A phenylalanine on the target's N-terminal helix stood out at this site, with side chains from two of the binder's helices gathered around its ring. The target was the bacterial sulfur relay protein TusD (DsrE family), and the starting design was a three-helix minibinder of 81 residues. Every structure and binding effect described here was predicted by computer, and none was measured.

Target: MHFISRILLAAAIFLGGLNAGFAANTDPLFINMTTSDAHRSTMAIGFGKSQFERGHQLTIFLNDKGVLIASAANKAQFTNQQNMLSELVKKGAVVFVCPTCIKHYGIKESDLLPGLKVSNPDLTGNALFQENTKTLSW

Starting design: SELERQLRDLLEPLEEFQTWLEENLGDLSGDAAIFNLRQDVGNAVYNTREALYYLGRDARAVRRYQQMAARHLRRIIKVIT

In silico complex, binder last:
């Protein structure tokens, strides 16, 4: 795997240049989104998108009723939210879906939007407890 | 420019690593360490590409994308060393 040594060399040069006088805040944002209300969910995702575009790493955890947005079967109700989440995932944001919650609401994993990730405690914990993570609940 | 060359020299092996991860570890998506590594590599690729695109067009955007790429890259290095 020759690309590993090339990554390490290129990274040393790239990161060394950045350390020469560069400091921008990229602290992660973790949004626990528990609602499927159309306006509240749009505001939560939109706030996350705004901070992601400013350079913050973004994780959105669809929890409780928020998992209803994740179902392709609910597209007619959540078209705007689903489009926003899909765009964010394509750009490198992470969207987790609570497995207990989809079971509770009768949503199958096969019905989830592409690019969403069914969570487990290690996945959500690793995202939540990253250094300097800021958390919001909606 | 020197920055352009640095970004291209970084991007190429990251894209190779991304492809390698997809082909060899793509079916281990439930493993947190593998998921995080694949996300970090994918994000490093994305942000490096964006920095290259905005180079000479929007210096503030270049700076933001460089910093995001650097954040992911530091996490990748920690995993692979």
């Amino acid at each position: 795997m020759h690309f590993i040594s090339r990554i390490l060399l290129a990274a040393a040069i790239f990161l060394g240049g950045l350390n020469a006088g560069f400091a921008a805040n990229t602290d992660p944002l973790f949004i626990n989104m528990t609602t499927s209300d159309a306006h509240r969910s749009t505001m939560a995702i939109g706030f996350g998108k705004s901070q992601f575009e400013r350079g913050h790493q973004l994780t959105i955890f669809l929890n409780d009723k928020g998992v209803l947005i994740a179902s392709a079967a609910n597209k007619a109700q959540f078209t705007n939210q689903q489009n926003m989440l899909s765009e964010l995932v394509k750009k490198g944001a992470v969207v987790f879906v609570c497995p207990t919650c989809i079971k509770h609401y009768g949503i199958k994993e096969s019905d989830l939007l592409p690019g969403l990730k069914v969570s487990n405690p290690d996945l959500t914990g690793n995202a939540l407890f990253q250094e300097n993570t800021k958390t919001l609940s909606w | 420019s020197e920055l352009e060359r640095q970004l291209r020299d970084l991007l190429e092996p990251l894209e190779e690593f991304q492809t390698w991860l997809e082909e060899n570890l793509g079916d281990l998506s439930g493993d947190a360490a593998i998921f995080n590594l694949r996300q970090d590599v994918g994000n490093a690729v994305y942000n490096t590409r964006e920095a290259l695109y905005y180079l000479g067009r929007d210096a503030r955007a270049v700076r933001r994308y460089q910093q995001m790429a650097a954040r992911h890259l530091r996490r990748i290095i920690k995993v692979i060393t």

Each mutant was compared with the parent, the best design up to that point. Substituted residues always belong to the binder, and the partners they touch belong to the target.

The first mutant was L14I+A70I. Leu14 in binder helix 1 packed against target Ile7, while Ala70 in helix 3 only grazed target Phe14, Leu15 and Leu18. Computed binding went down sharply, and no reliable pose emerged. Isoleucine's branch near the backbone may have crowded either spot, but the two substitutions were not separated.

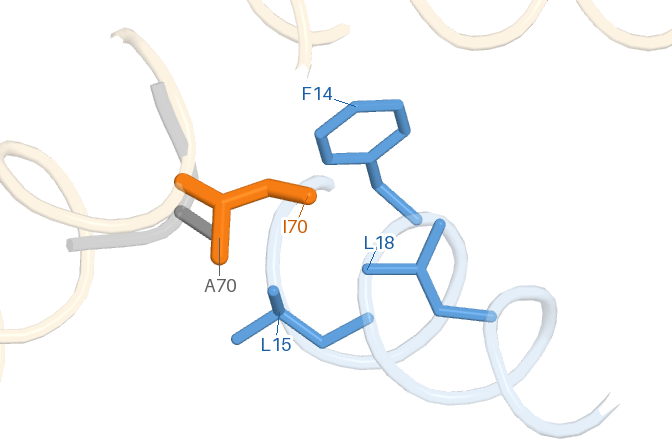
A70I near target Phe14, Leu15 and Leu18, with the old side chain gray, the new one orange and target residues blue. These views use one predicted model apiece and draw its polar contacts as dashes; the text goes by what most predictions agree on, which may be fewer bonds.

Q39R replaced a helix 2 glutamine that rested on Val94, in a target strand. The mutant was inferior by the score and could not be placed with confidence, so no contacts were available to explain the loss.

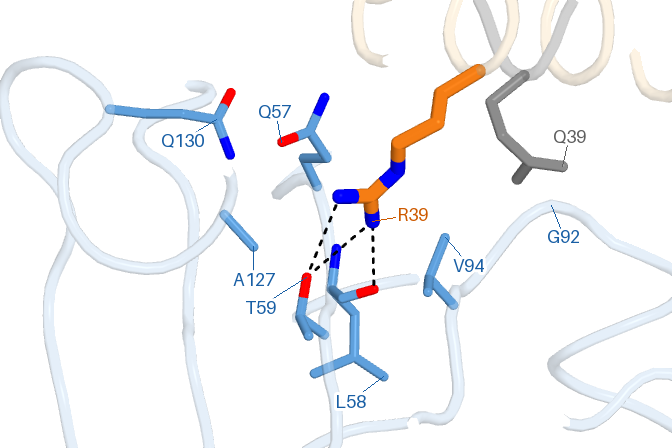
Q39R with target Gln57, Gly92 and Val94.

Q66F+R71I changed helix 3, where Gln66 lay against target Phe14 and Leu18, and Arg71 against Pro28. The pair was predicted to be severely damaging. The binding mode became uncertain, and neither of the new hydrophobic side chains could be singled out as the cause.

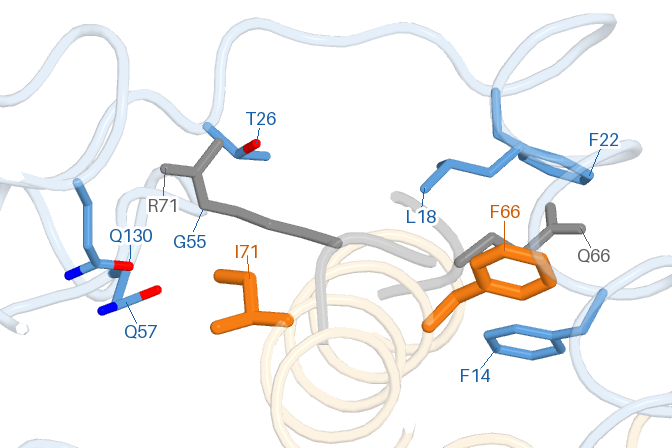
Q66F+R71I with target Phe14, Leu18, Thr26 and Gln130.

Q67G removed a helix 3 side chain that packed on Phe22 and Ala24 in a target loop. The predicted effect was positive, and this mutant became the parent. Gly67 hardly met the loop, but binder Arg64 gained a hydrogen bond to the backbone of target Glu53, and binder Arg71 gained one to Gln130. Removing bulk probably let the helix settle into a better position.

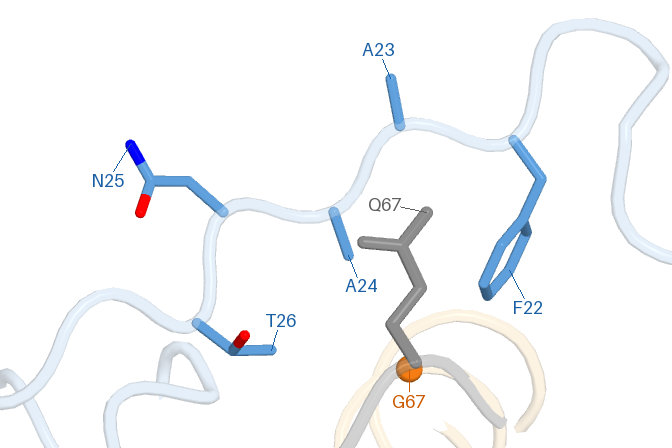
Q67G beside target Phe22, Ala24 and Thr26.

On this parent, Q39R again replaced the glutamine lying on target Val94. The result was expected to be a much weaker binder. Arginine kept Val94, reached Gln57, and hydrogen-bonded to Thr59 and the Leu58 backbone. However, binder Gly30, Ala32 and Asn43 lost contacts with target Asn120, Leu123 and Gly92, respectively, suggesting that the longer side chain displaced helix 2.

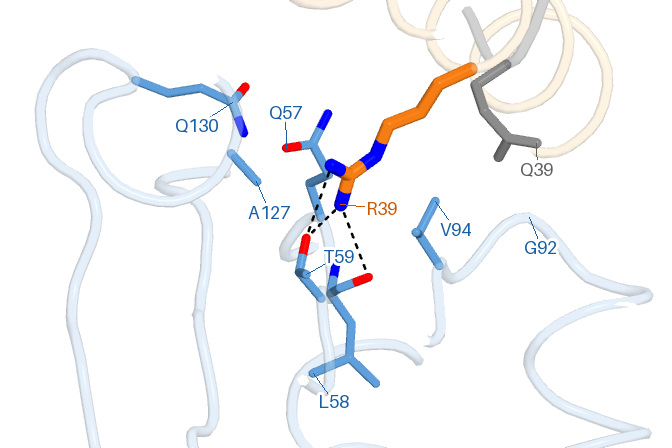
Q39R with target Gln57, Leu58, Thr59 and Val94.

G30H altered the loop before helix 2, where the Gly30 backbone hydrogen-bonded to target Asn120. Computed binding went up, and the substitution was carried forward. His30 gave up that bond and only brushed Lys117 and Asn120. Binder Leu10 gained target Ala11 while helix 3 shed some packing, so the contacts offered no clear reason for the gain.

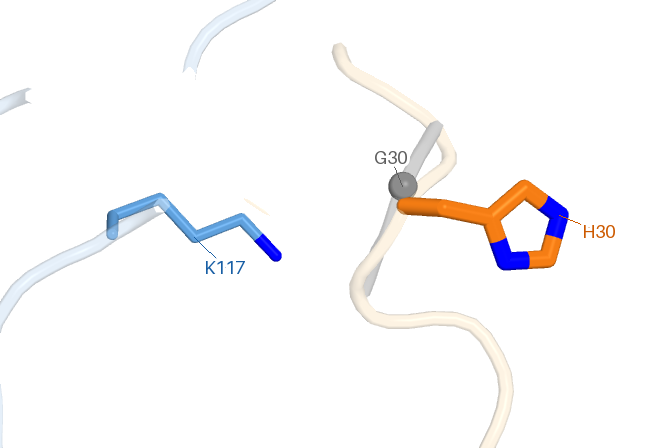
G30H near target Lys117.

M68N exchanged a helix 3 methionine that spread across target Thr26, Gly55, His56 and Gln57. The predicted effect was strongly negative. Asparagine bonded to the Arg54 backbone but retained only Gly55 of the old partners, and binder Ser29 lost its hydrogen bond to target Lys117. A short polar group apparently could not replace methionine's flexible, nonpolar reach.

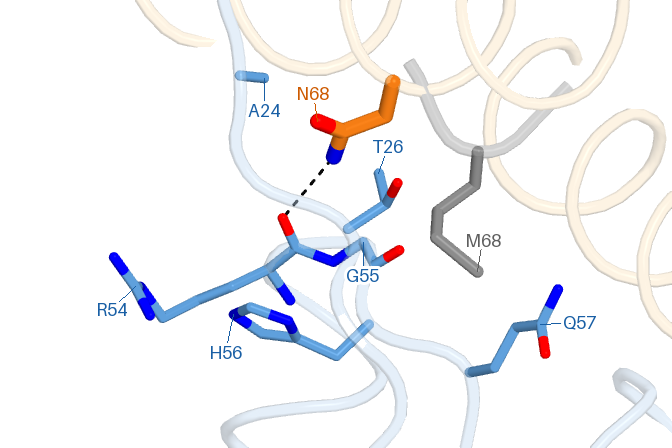
M68N with target Thr26, Arg54, Gly55, His56 and Gln57.

In R71Y, the outgoing helix 3 arginine packed on target Pro28 and hydrogen-bonded to Gln130. The mutant was superior by the score and took over as parent. Tyrosine preserved both interactions and added packing on Thr26 and Gln57. Its ring likely covered this surface more fully while still presenting a polar tip.

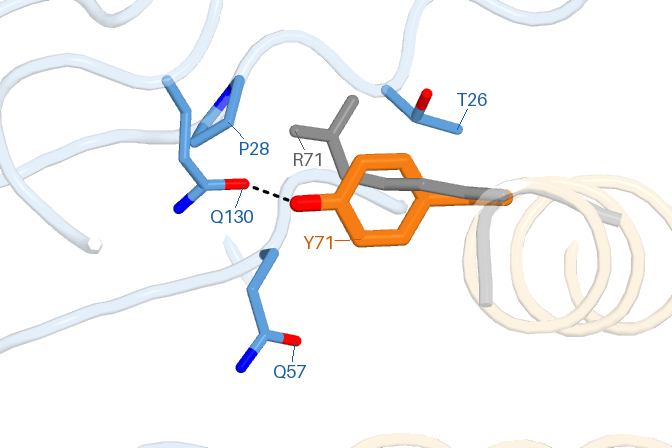
R71Y with target Thr26, Pro28, Gln57 and Gln130.

A32R came next, at a helix 2 alanine nestled against target Asp122 and Leu123. Computed binding fell steeply, with no dependable pose. Although the nearby aspartate offered an opposite charge, there was probably too little room for arginine.

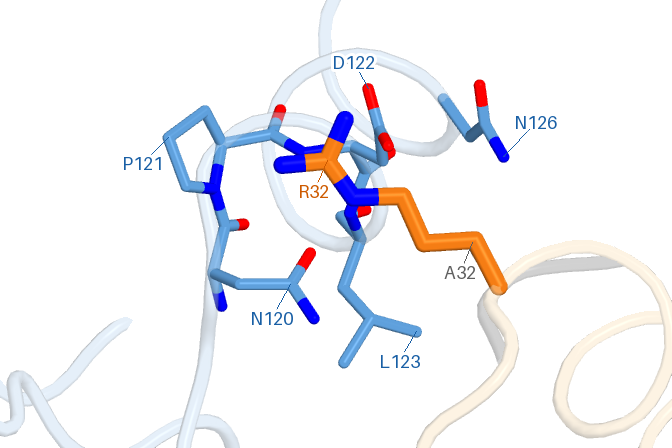
A32R laid onto the parent's pose, with target Asp122, Leu123 and Asn126.

Q39R was then made in the current parent, whose Gln39 both packed on target Val94 and bonded to the Gly92 backbone. It was predicted to be highly damaging. Arginine traded the Gly92 bond for one to the Leu58 backbone and reached Gln57. Binder Ala32 lost target Leu123, and binder Arg64 lost Glu53 and Arg54, again suggesting that the extra length disturbed the wider fit.

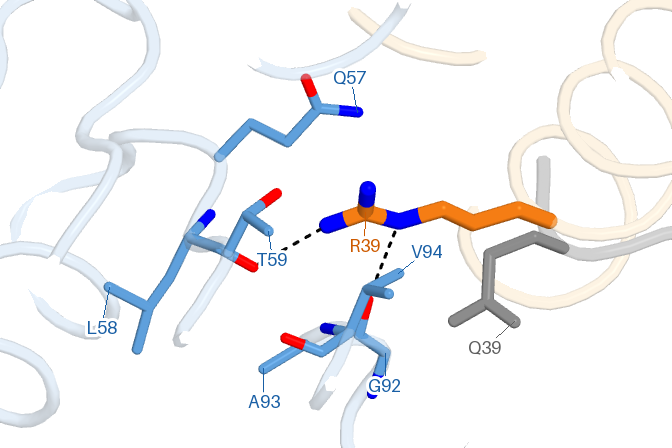
Q39R with target Gln57, Leu58, Gly92 and Val94.

N43M+M68R involved Asn43 in helix 2, which hydrogen-bonded to the target Gly92 backbone, and Met68, which covered Thr26 and Gly55 through Gln57. This mutant was far inferior by the score. Met43 still touched Gly92 but lost the bond, while Arg68 lay on Phe52 and Gly55, away from its other former partners. Either loss could have been responsible.

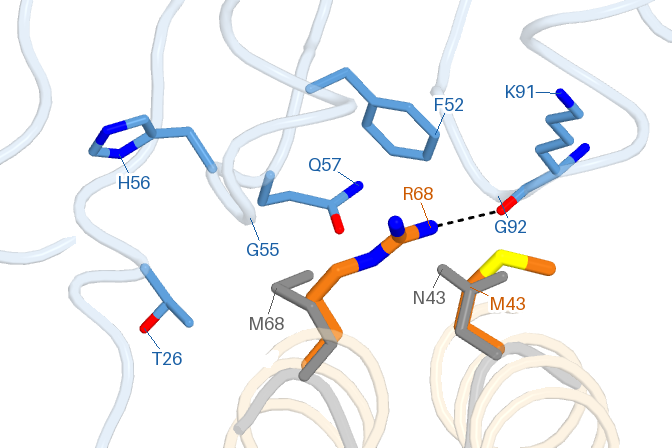
N43M+M68R with target Thr26, Phe52, Gly55, Gln57 and Gly92.

Q39N shortened the glutamine touching target Gly92 and Val94 by one carbon. A weaker binder was expected from the calculation. Asparagine scarcely reached either partner. Taken with the arginine mutants, this suggested that glutamine's length suited the gap.

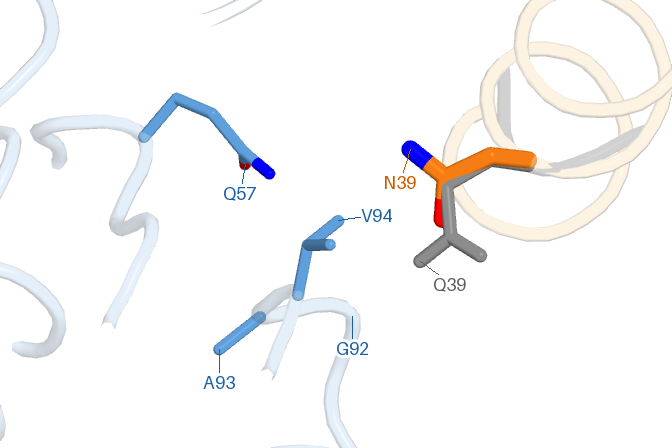
Q39N with target Gly92 and Val94.

L3H+W20H changed helix 1, where Leu3 had no consistent partner and Trp20 packed on target Met1 and Phe3. The pair was predicted to be tolerated, with about the same score, and was not kept. His3 remained without a partner and His20 retained Phe3, while binder Glu12 lost its salt bridge to target Arg6. That bridge and the Met1 contact seemed dispensable in this setting.

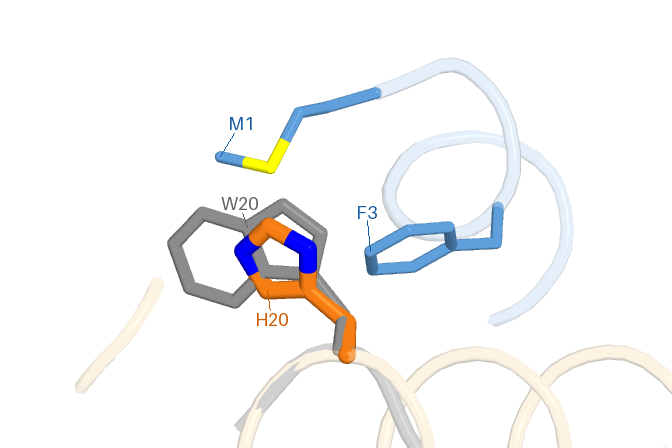
W20H with target Met1 and Phe3.

L10V+R64H paired Leu10 in helix 1, lying on target Ala10, Ala11 and Phe14, with Arg64 in helix 3, which bonded to the Glu53 backbone and packed on Arg54 and Gly55. The predicted effect was negative. Valine lost Ala11, histidine only skimmed the Glu53 region, and binder Met68 lost much of its packing. Both replacements may have been too short, though their effects could not be separated.

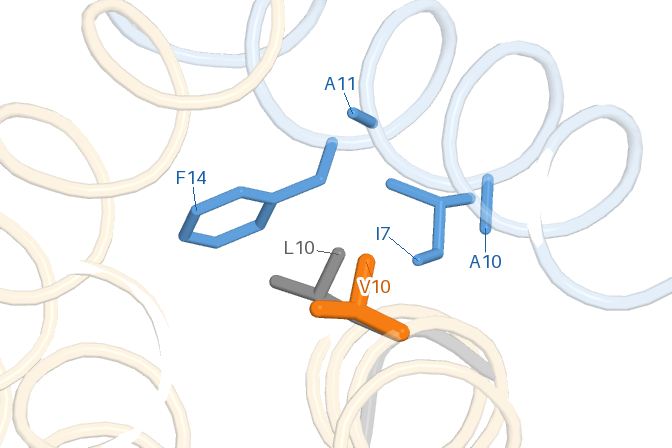
L10V with target Ala10, Ala11 and Phe14.

A32E+F35R replaced Ala32, beside target Asp122 and Leu123, and Phe35, which sat on Val94, Phe96, Lys117 and Leu123. Computed binding went far down. Glu32 put a negative charge next to Asp122, and Arg35 made little contact with anything. Repulsion and the loss of aromatic packing were both plausible causes.

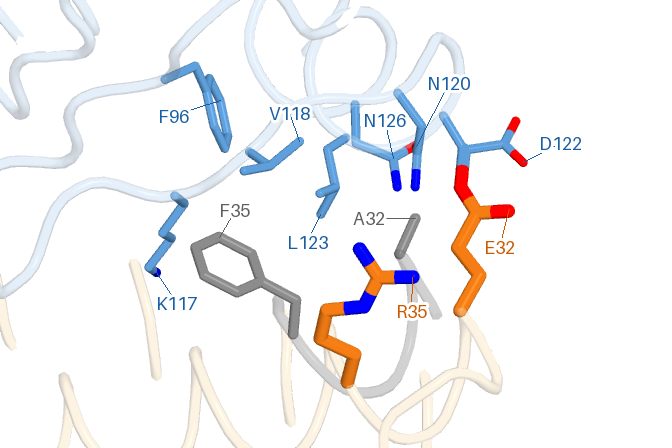
A32E+F35R with target Phe96, Lys117, Asp122 and Leu123.

F35W+A69I changed that same phenylalanine on the target's Val94 and Phe96 patch, along with Ala69, a helix 3 residue lacking a steady partner. The combination was predicted to be advantageous and became the parent. Trp35 kept all of phenylalanine's partners, and Ile69 reached target Phe14. Binder Gln6 also gained Phe14 and binder Asn36 bonded to target Asn126, although Gln39 lost its Gly92 bond. Fuller hydrophobic packing probably helped, but neither substitution was tested alone.

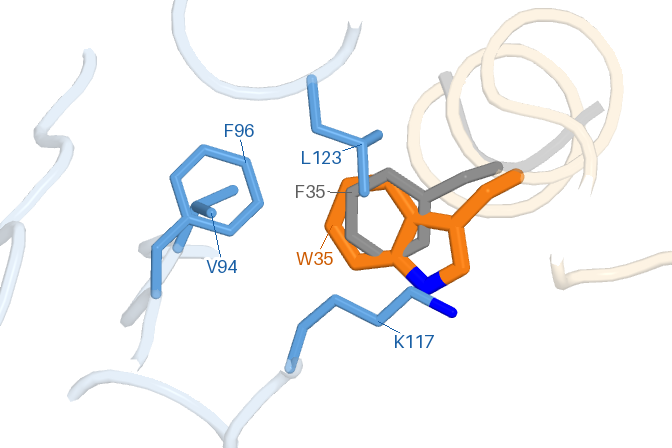
F35W with target Val94, Phe96, Lys117 and Leu123.

A32Q+N36T replaced the alanine against target Asp122 and Leu123 and the helix 2 asparagine bonded to Asn126. The mutant was expected to be a far weaker binder. Gln32 hydrogen-bonded to Asn126, Thr36 had no lasting contact, and binder Trp35 slid off Val94 and Phe96 toward Asn126 and Ala127. This shift fitted the idea that position 32 had little spare room, though N36T may also have contributed.

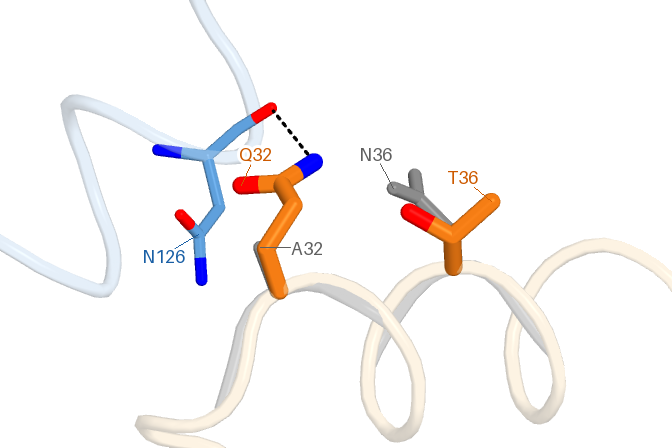
A32Q+N36T with target Asn126, the parent laid onto the new pose.

R64Y replaced the helix 3 arginine that bonded to the target Glu53 backbone and packed on Arg54. It proved markedly inferior by the score. Tyrosine bonded to the Phe52 backbone instead and packed along Glu53 through Gly55, but the binder lost its hydrogen bonds to target Lys117 and Asn126. As with histidine, a rigid ring may have fitted here less well than flexible arginine.

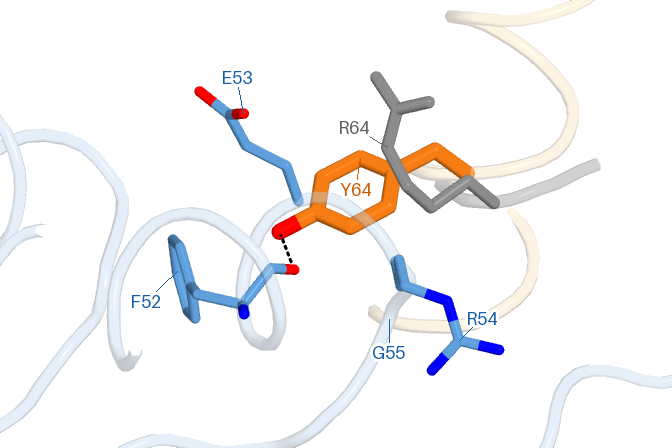
R64Y with target Phe52, Glu53, Arg54 and Gly55.

The best design overall carried G30H+F35W+Q67G+A69I+R71Y. It had a confidently modelled interface and was far superior to the start by the score.

Final design: SELERQLRDLLEPLEEFQTWLEENLGDLSHDAAIWNLRQDVGNAVYNTREALYYLGRDARAVRRYQGMIAYHLRRIIKVIT

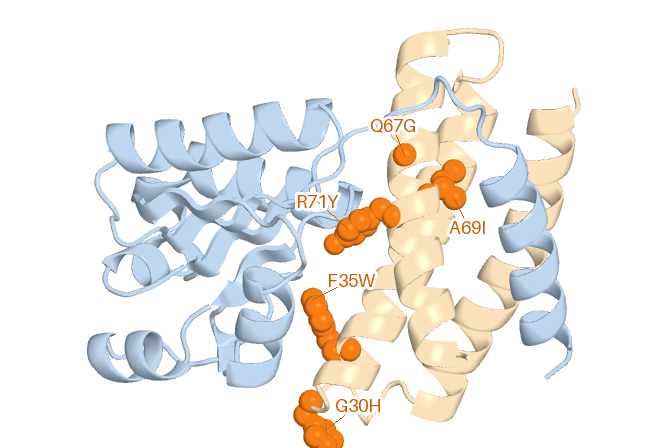
The final complex, with the target pale blue, the binder pale orange and side chains that differ from the start as orange spheres.

The predictions favored broad hydrophobic coverage of the target's N-terminal helix: binder Leu7, Leu10, Ile69 and Leu73 around Phe14, with Leu14, Phe17, Ile77 and Ile80 along Ile4, Ile7 and Leu8. Many of these positions were never varied. On helix 2, the favored side chains were an aromatic at 35 over target Val94 and Phe96, a small alanine at 32, glutamine at 39 and asparagine at 43 facing Gly92. On helix 3, they were arginine at 64 for the target Glu53 backbone, glycine at 67, methionine at 68, and tyrosine at 71 between target Pro28 and Gln130.

The predictions argued against bulk or charge at 32, a longer or shorter side chain at 39, rings at 64, and polar replacements for Met68. New hydrogen bonds were a poor guide by themselves, since several mutants gained one while losing contacts elsewhere and fell in computed binding.